Substitutions in a minibinder against PncC

The target is nicotinamide-nucleotide amidohydrolase PncC from Alphaproteobacteria: MVETLVTDIPDDLQDRIRKVLNLACDQERTLATAESCTGGLVASLFTDVQGSSHAFERGYVVYTDQAKTDMLGVPSDLLDQEGAVSRPVALAMAEGALAASSAHAVFSVTGFAGPAGDAEEGLVHFACSVRGRGTVHREEHFGPIGRSGVRLACMRVAVEMFEEALK

The starting binder has 65 residues: QPSYDASIRRRQSSERLAELIEFFRASKDPEDRRDYLFVLAVLYKNGEVDPDTRRQFLELYRANQ

The site spans the target's helical stretch from Arg87 to Ala100, with neighbouring Pro75 and Leu78, and a strand and loop from Ser129 to Thr135. All structures and binding effects here are computed predictions, not measurements. Each mutant alters the incumbent, the best binder so far, and is compared with it.

Problem: Ile8, in the binder's first helix, has no stable target contact. What does p.Ile8Lys do?

Solution: Predicted affinity holds level, so the incumbent stays. Lys8 hydrogen-bonds to target Ser102, but binder Glu31 loses its salt bridge to target Arg87, perhaps cancelling the gain.

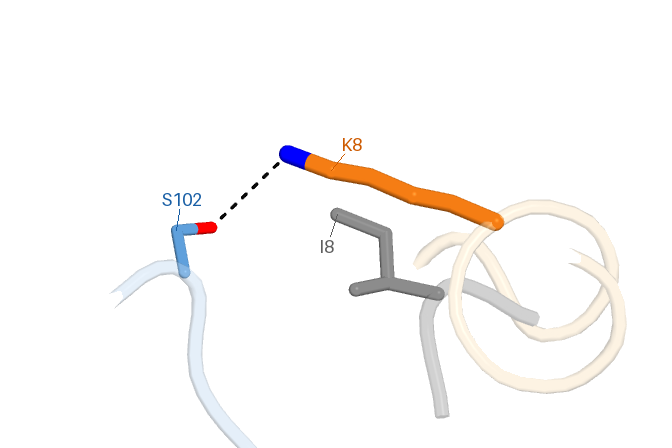
The p.Ile8Lys site near target Ser102, with the old binder overlaid on the new pose, old side chain gray, new orange and target blue. Here and below, any dashes link polar atoms that lie close in one sampled model; the text goes by what most predictions agree on, which may be fewer bonds.

Problem: First-helix Gln12 grazes target Ala99, Ser101 and Ser102. How does p.Gln12Arg fare?

Solution: With predicted affinity essentially unchanged, the incumbent stands. Arg12 packs against all three and hydrogen-bonds to both serines, while binder Val42 gains target Ala92. Repulsion from target Arg131 and loss of binder Glu31's salt bridge may offset this.

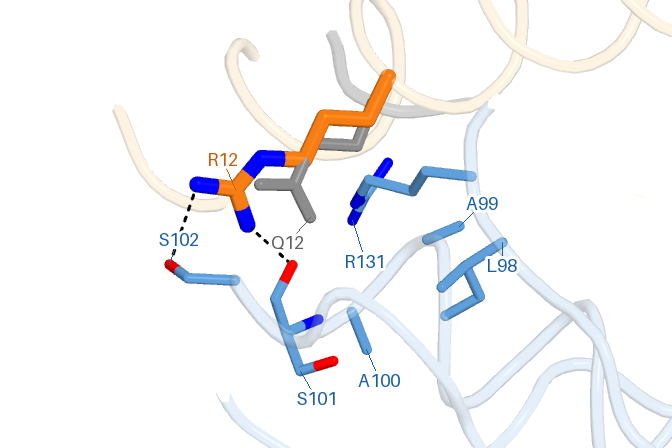
The p.Gln12Arg site beside target Leu98 to Ser102 and Arg131.

Problem: Neighbouring Ser13 only brushes target Ala99. What follows from p.Ser13Ala?

Solution: Predicted affinity hardly moves, and serine stays. Ala13 makes no lasting contact, suggesting that the hydroxyl contributes little.

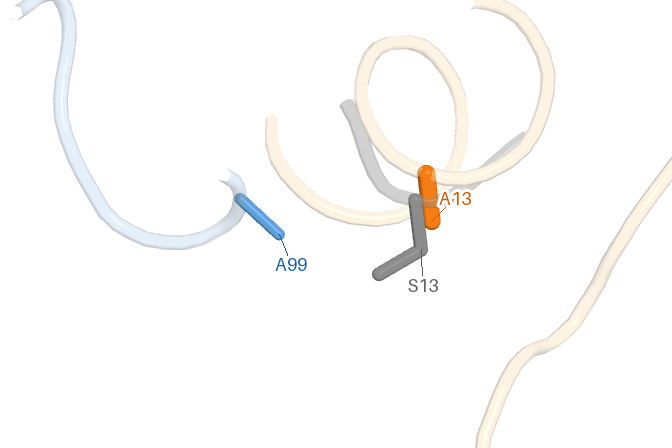
The p.Ser13Ala site near target Ala99.

Problem: First-helix Glu19 hydrogen-bonds to the backbone of target Gly132. What happens with p.Glu19Tyr?

Solution: Predicted affinity decreases, and glutamate stays. The mutant has no reliable modelled placement. A bulky ring probably cannot reproduce the carboxylate's hold on this loop.

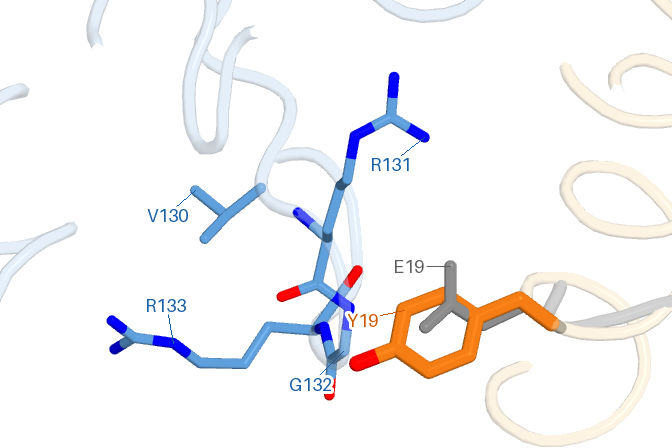
The p.Glu19Tyr mutant overlaid on the earlier pose, beside target Val130 to Arg133.

Problem: Leu43, in the binder's second helix, skims target Glu95. What comes of p.Leu43Gln?

Solution: The incumbent remains, as predicted affinity is similar. Gln43 rests against target Ala99, apparently trading one minor contact for another.

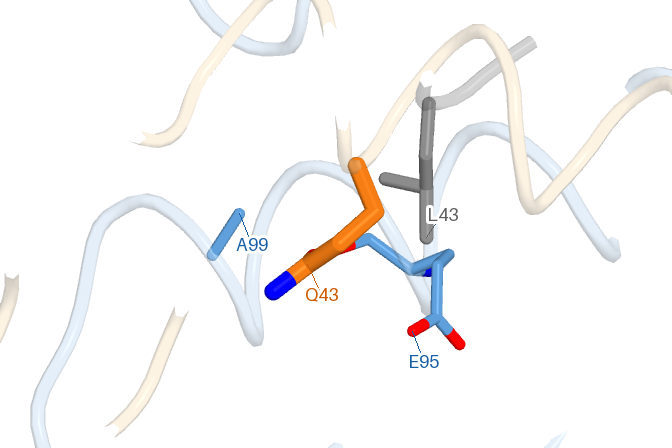
The p.Leu43Gln site with target Glu95 and Ala99.

Problem: Second-helix Val39 lies against target Leu91 and Glu95. What does p.Val39Leu change?

Solution: Predicted affinity increases, giving a new incumbent. Leu39 has the same partners, so contacts alone do not explain the gain. Leucine may fill the space better, and it generally favors helices more than valine does.

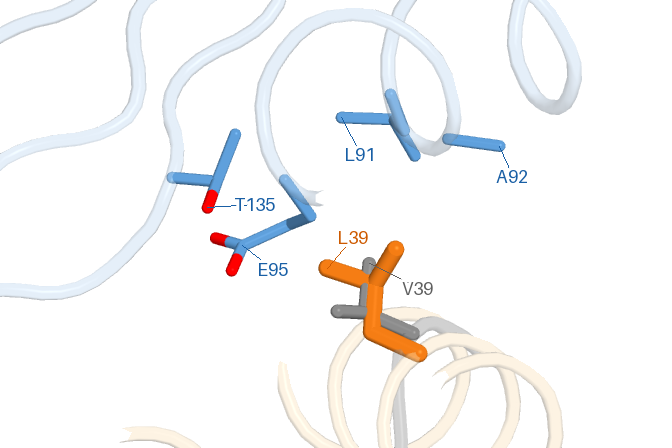
The p.Val39Leu site among target Leu91, Ala92, Glu95 and Thr135.

Problem: Adjacent Phe38 now contacts target Leu78 and Pro88. How does p.Phe38Ile compare?

Solution: This mutant takes over, because predicted affinity increases. Ile38 retains only Leu78. In the first helix, however, Gln12 meets target Arg131, and Arg9 hydrogen-bonds to target Ala100's backbone while nearing target Arg58. The smaller hydrophobic side chain may let the whole binder settle differently.

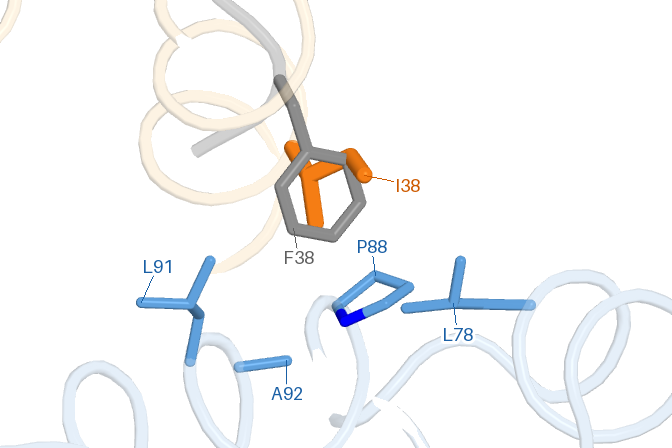
The p.Phe38Ile site with target Leu78, Pro88, Leu91 and Ala92.

Problem: Binder Arg9 packs and hydrogen-bonds at target Ala100, close to the like charge of target Arg58. What results from p.Arg9Asp?

Solution: Predicted affinity decreases, so arginine is kept. Asp9 finds no consistent partner, and binder Gln12 leaves target Arg131. Arginine's reach and hydrogen-bond donors seem to outweigh any repulsion.

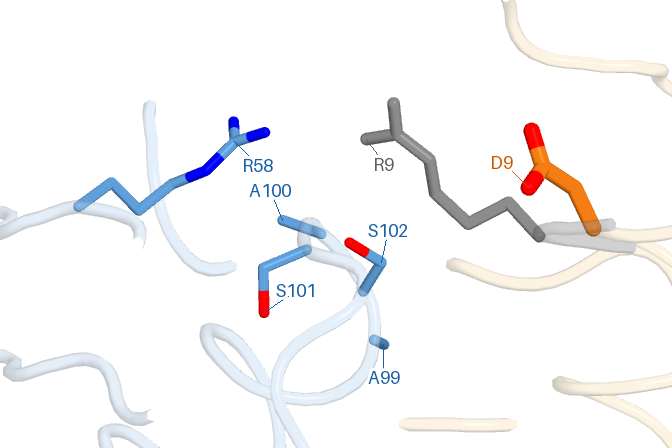
The p.Arg9Asp site near target Arg58 and Ala99 to Ser102.

Problem: Second-helix Lys45 has no persistent target contact. What does p.Lys45Arg bring?

Solution: No clear change in predicted affinity, and lysine remains. Arg45 reaches target Pro75, but this contact is probably too peripheral to matter.

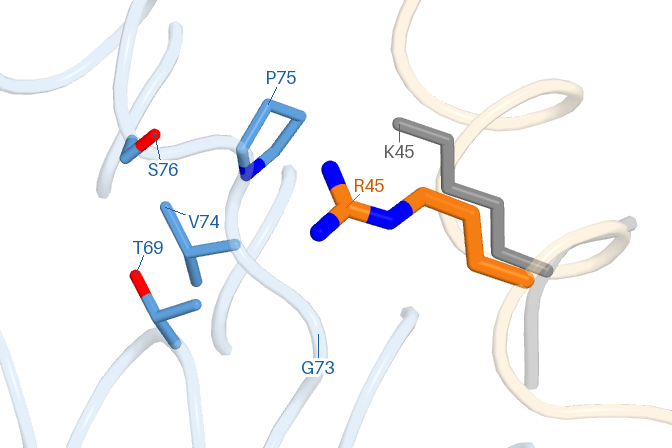
The p.Lys45Arg site near target Thr69 and Gly73 to Ser76.

Problem: In the second helix, Glu31 packs against and salt-bridges target Arg87, while Ala41 has no regular partner. What does p.Glu31Gln/p.Ala41Leu do?

Solution: Predicted affinity increases, and both substitutions carry forward. Gln31 still contacts Arg87, without the salt bridge, and Leu41 meets target Pro75. Elsewhere, binder Leu43 replaces binder Leu20 against target Glu95, binder Asp32 loses its bridge to Arg87, and binder Val42 leaves Pro75. New hydrophobic packing might outweigh the lost charge pairs, but neither substitution can be credited alone.

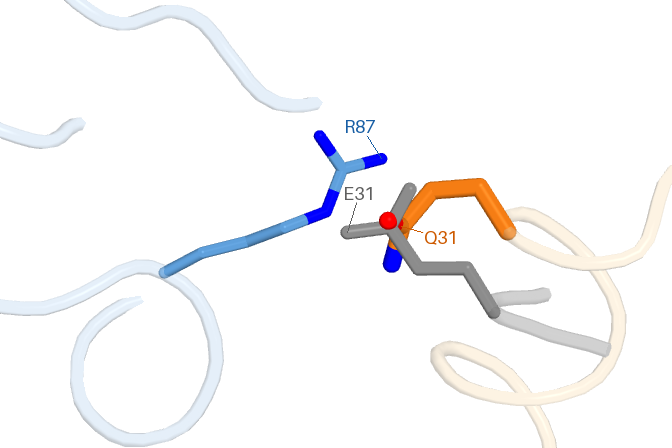
The p.Glu31Gln site beside target Arg87.

Problem: Binder Leu43 now packs against target Glu95. What is the effect of p.Leu43Ala?

Solution: The mutant becomes the incumbent, as predicted affinity increases. Ala43 scarcely reaches Glu95, but binder Val42 regains target Pro75. Alanine may let the helix sit closer than the longer leucine or glutamine allows.

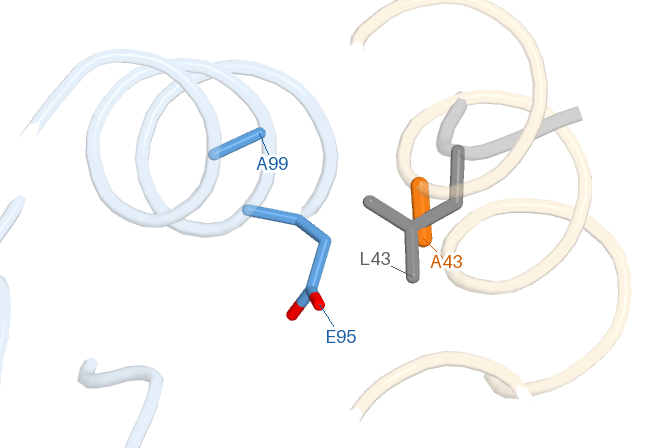
The p.Leu43Ala site with target Glu95 and Ala99.

Problem: Still near target Arg58, binder Arg9 now hydrogen-bonds to the backbones of target Ala100 and Ser101 and leans on the latter. What follows from p.Arg9Phe?

Solution: Predicted affinity decreases sharply, and the incumbent stays. The binder adopts a different pose, with Phe9 against target Arg133. Like aspartate, phenylalanine has no side-chain donor for backbone carbonyls, which may explain both losses.

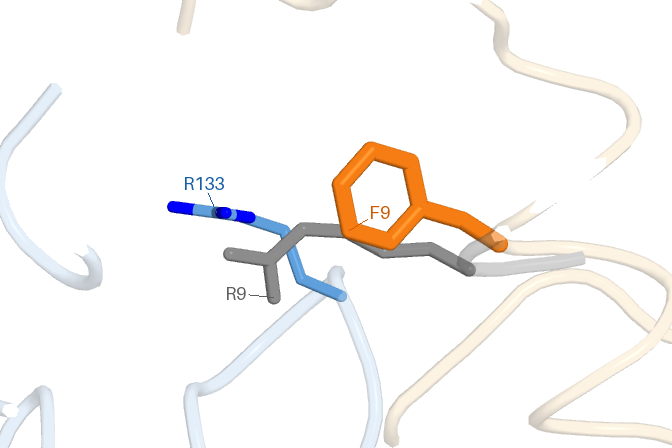
The p.Arg9Phe site beside target Arg133, with the old binder overlaid on the new pose.

Problem: Binder Lys45 still lacks a settled partner. How does p.Lys45Arg fare in this background?

Solution: Predicted affinity is again level, so lysine stays. Arg45 once more touches target Pro75, to little apparent benefit.

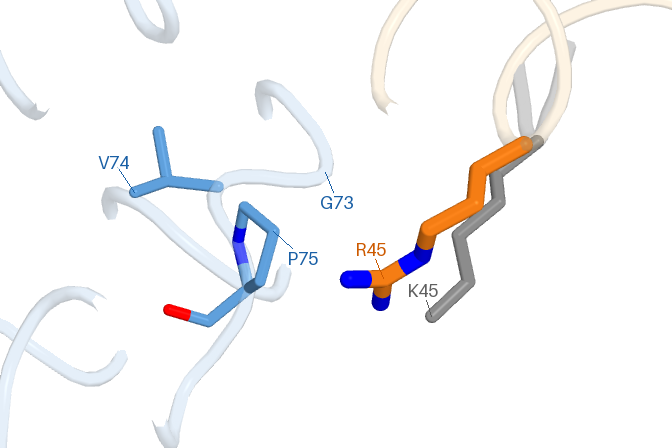
The p.Lys45Arg site near target Gly73, Val74 and Pro75.

Problem: Tyr4, early in the first helix, has no sustained target contact. What does p.Tyr4Met do?

Solution: The incumbent holds, with little difference in predicted affinity. Met4 just grazes target Ser102, probably too lightly to count.

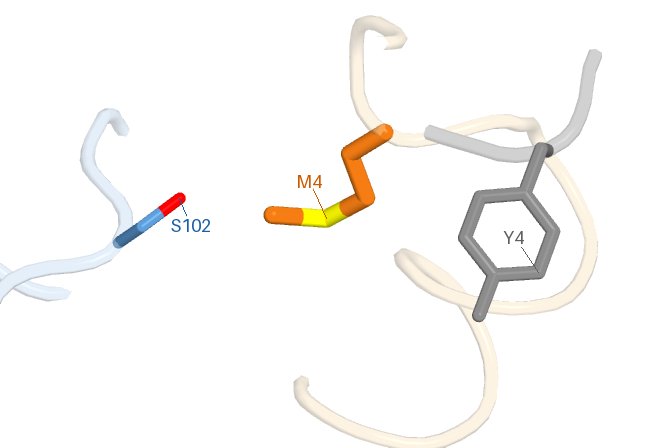
The p.Tyr4Met site near target Ser102, with the old binder overlaid on the new pose.

Problem: First-helix Arg16 salt-bridges target Glu95, lies against target Leu98, and hydrogen-bonds to target Thr135 and the backbones of target Val130 and Arg133. What happens with p.Arg16Val?

Solution: Predicted affinity decreases steeply, so arginine remains. No dependable pose emerges. Short, uncharged valine presumably cannot link the target's helix to its strand and loop.

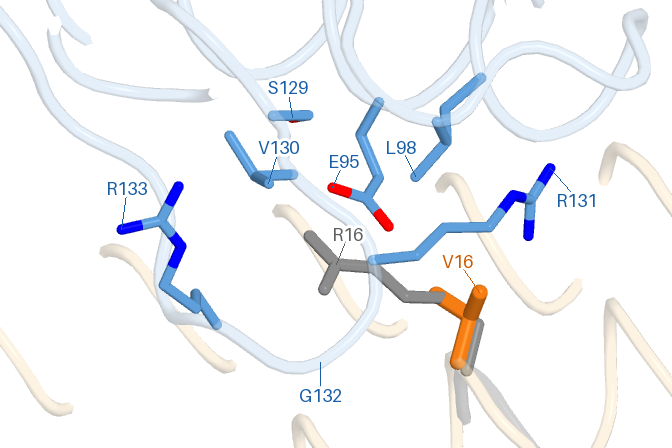
The p.Arg16Val mutant overlaid on the earlier pose, near target Glu95, Leu98 and Ser129 to Arg133.

Problem: Lys28, in a binder loop, has no stable target contact. What comes of p.Lys28Arg?

Solution: Predicted affinity stays much the same, and lysine is retained. Arg28 also finds no partner, as expected for a conservative swap away from the interface.

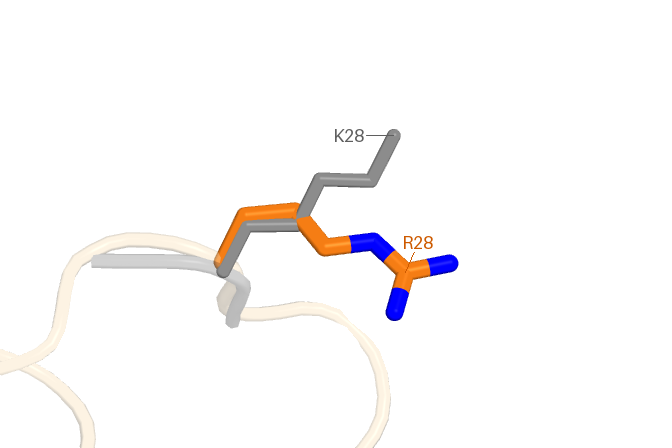
The p.Lys28Arg site, with no target residue close enough to draw.

The best design carries p.Glu31Gln/p.Phe38Ile/p.Val39Leu/p.Ala41Leu/p.Leu43Ala. Its interface is confidently modelled, and its predicted affinity is far above the starting binder's.

Its sequence is: QPSYDASIRRRQSSERLAELIEFFRASKDPQDRRDYLILLLVAYKNGEVDPDTRRQFLELYRANQ

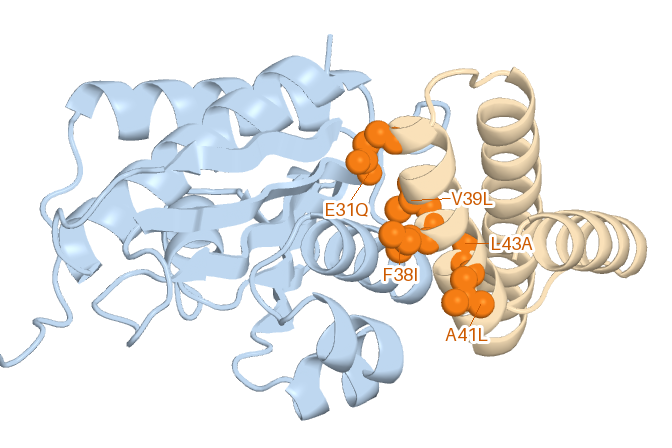
The final complex, with target pale blue, binder pale orange and substituted side chains as orange spheres.

On the binder's first helix, the predictions favor long, polar side chains: Arg16 between target Glu95 and the Val130 to Thr135 segment, Arg9 at the backbone of target Ala100 and Ser101, and Glu19 at target Gly132. They argue against valine at 16, aspartate or phenylalanine at 9, and tyrosine at 19. Binder Phe23 and Tyr36 also cover the target loop around Gly134, though neither is varied.

On the second helix, they favor well-fitted aliphatic side chains: Leu39 against target Leu91, Glu95 and Thr135, isoleucine over phenylalanine at 38 near target Pro88, and small Ala43, which accompanies binder Val42's return to target Pro75. Gln31 and Leu41 are supported only as a pair, and the unvaried binder Asp35 keeps a salt bridge to target Arg87. Adding contacts at the rim, around target Ser102 or from binder position 45, brings no clear predicted gain.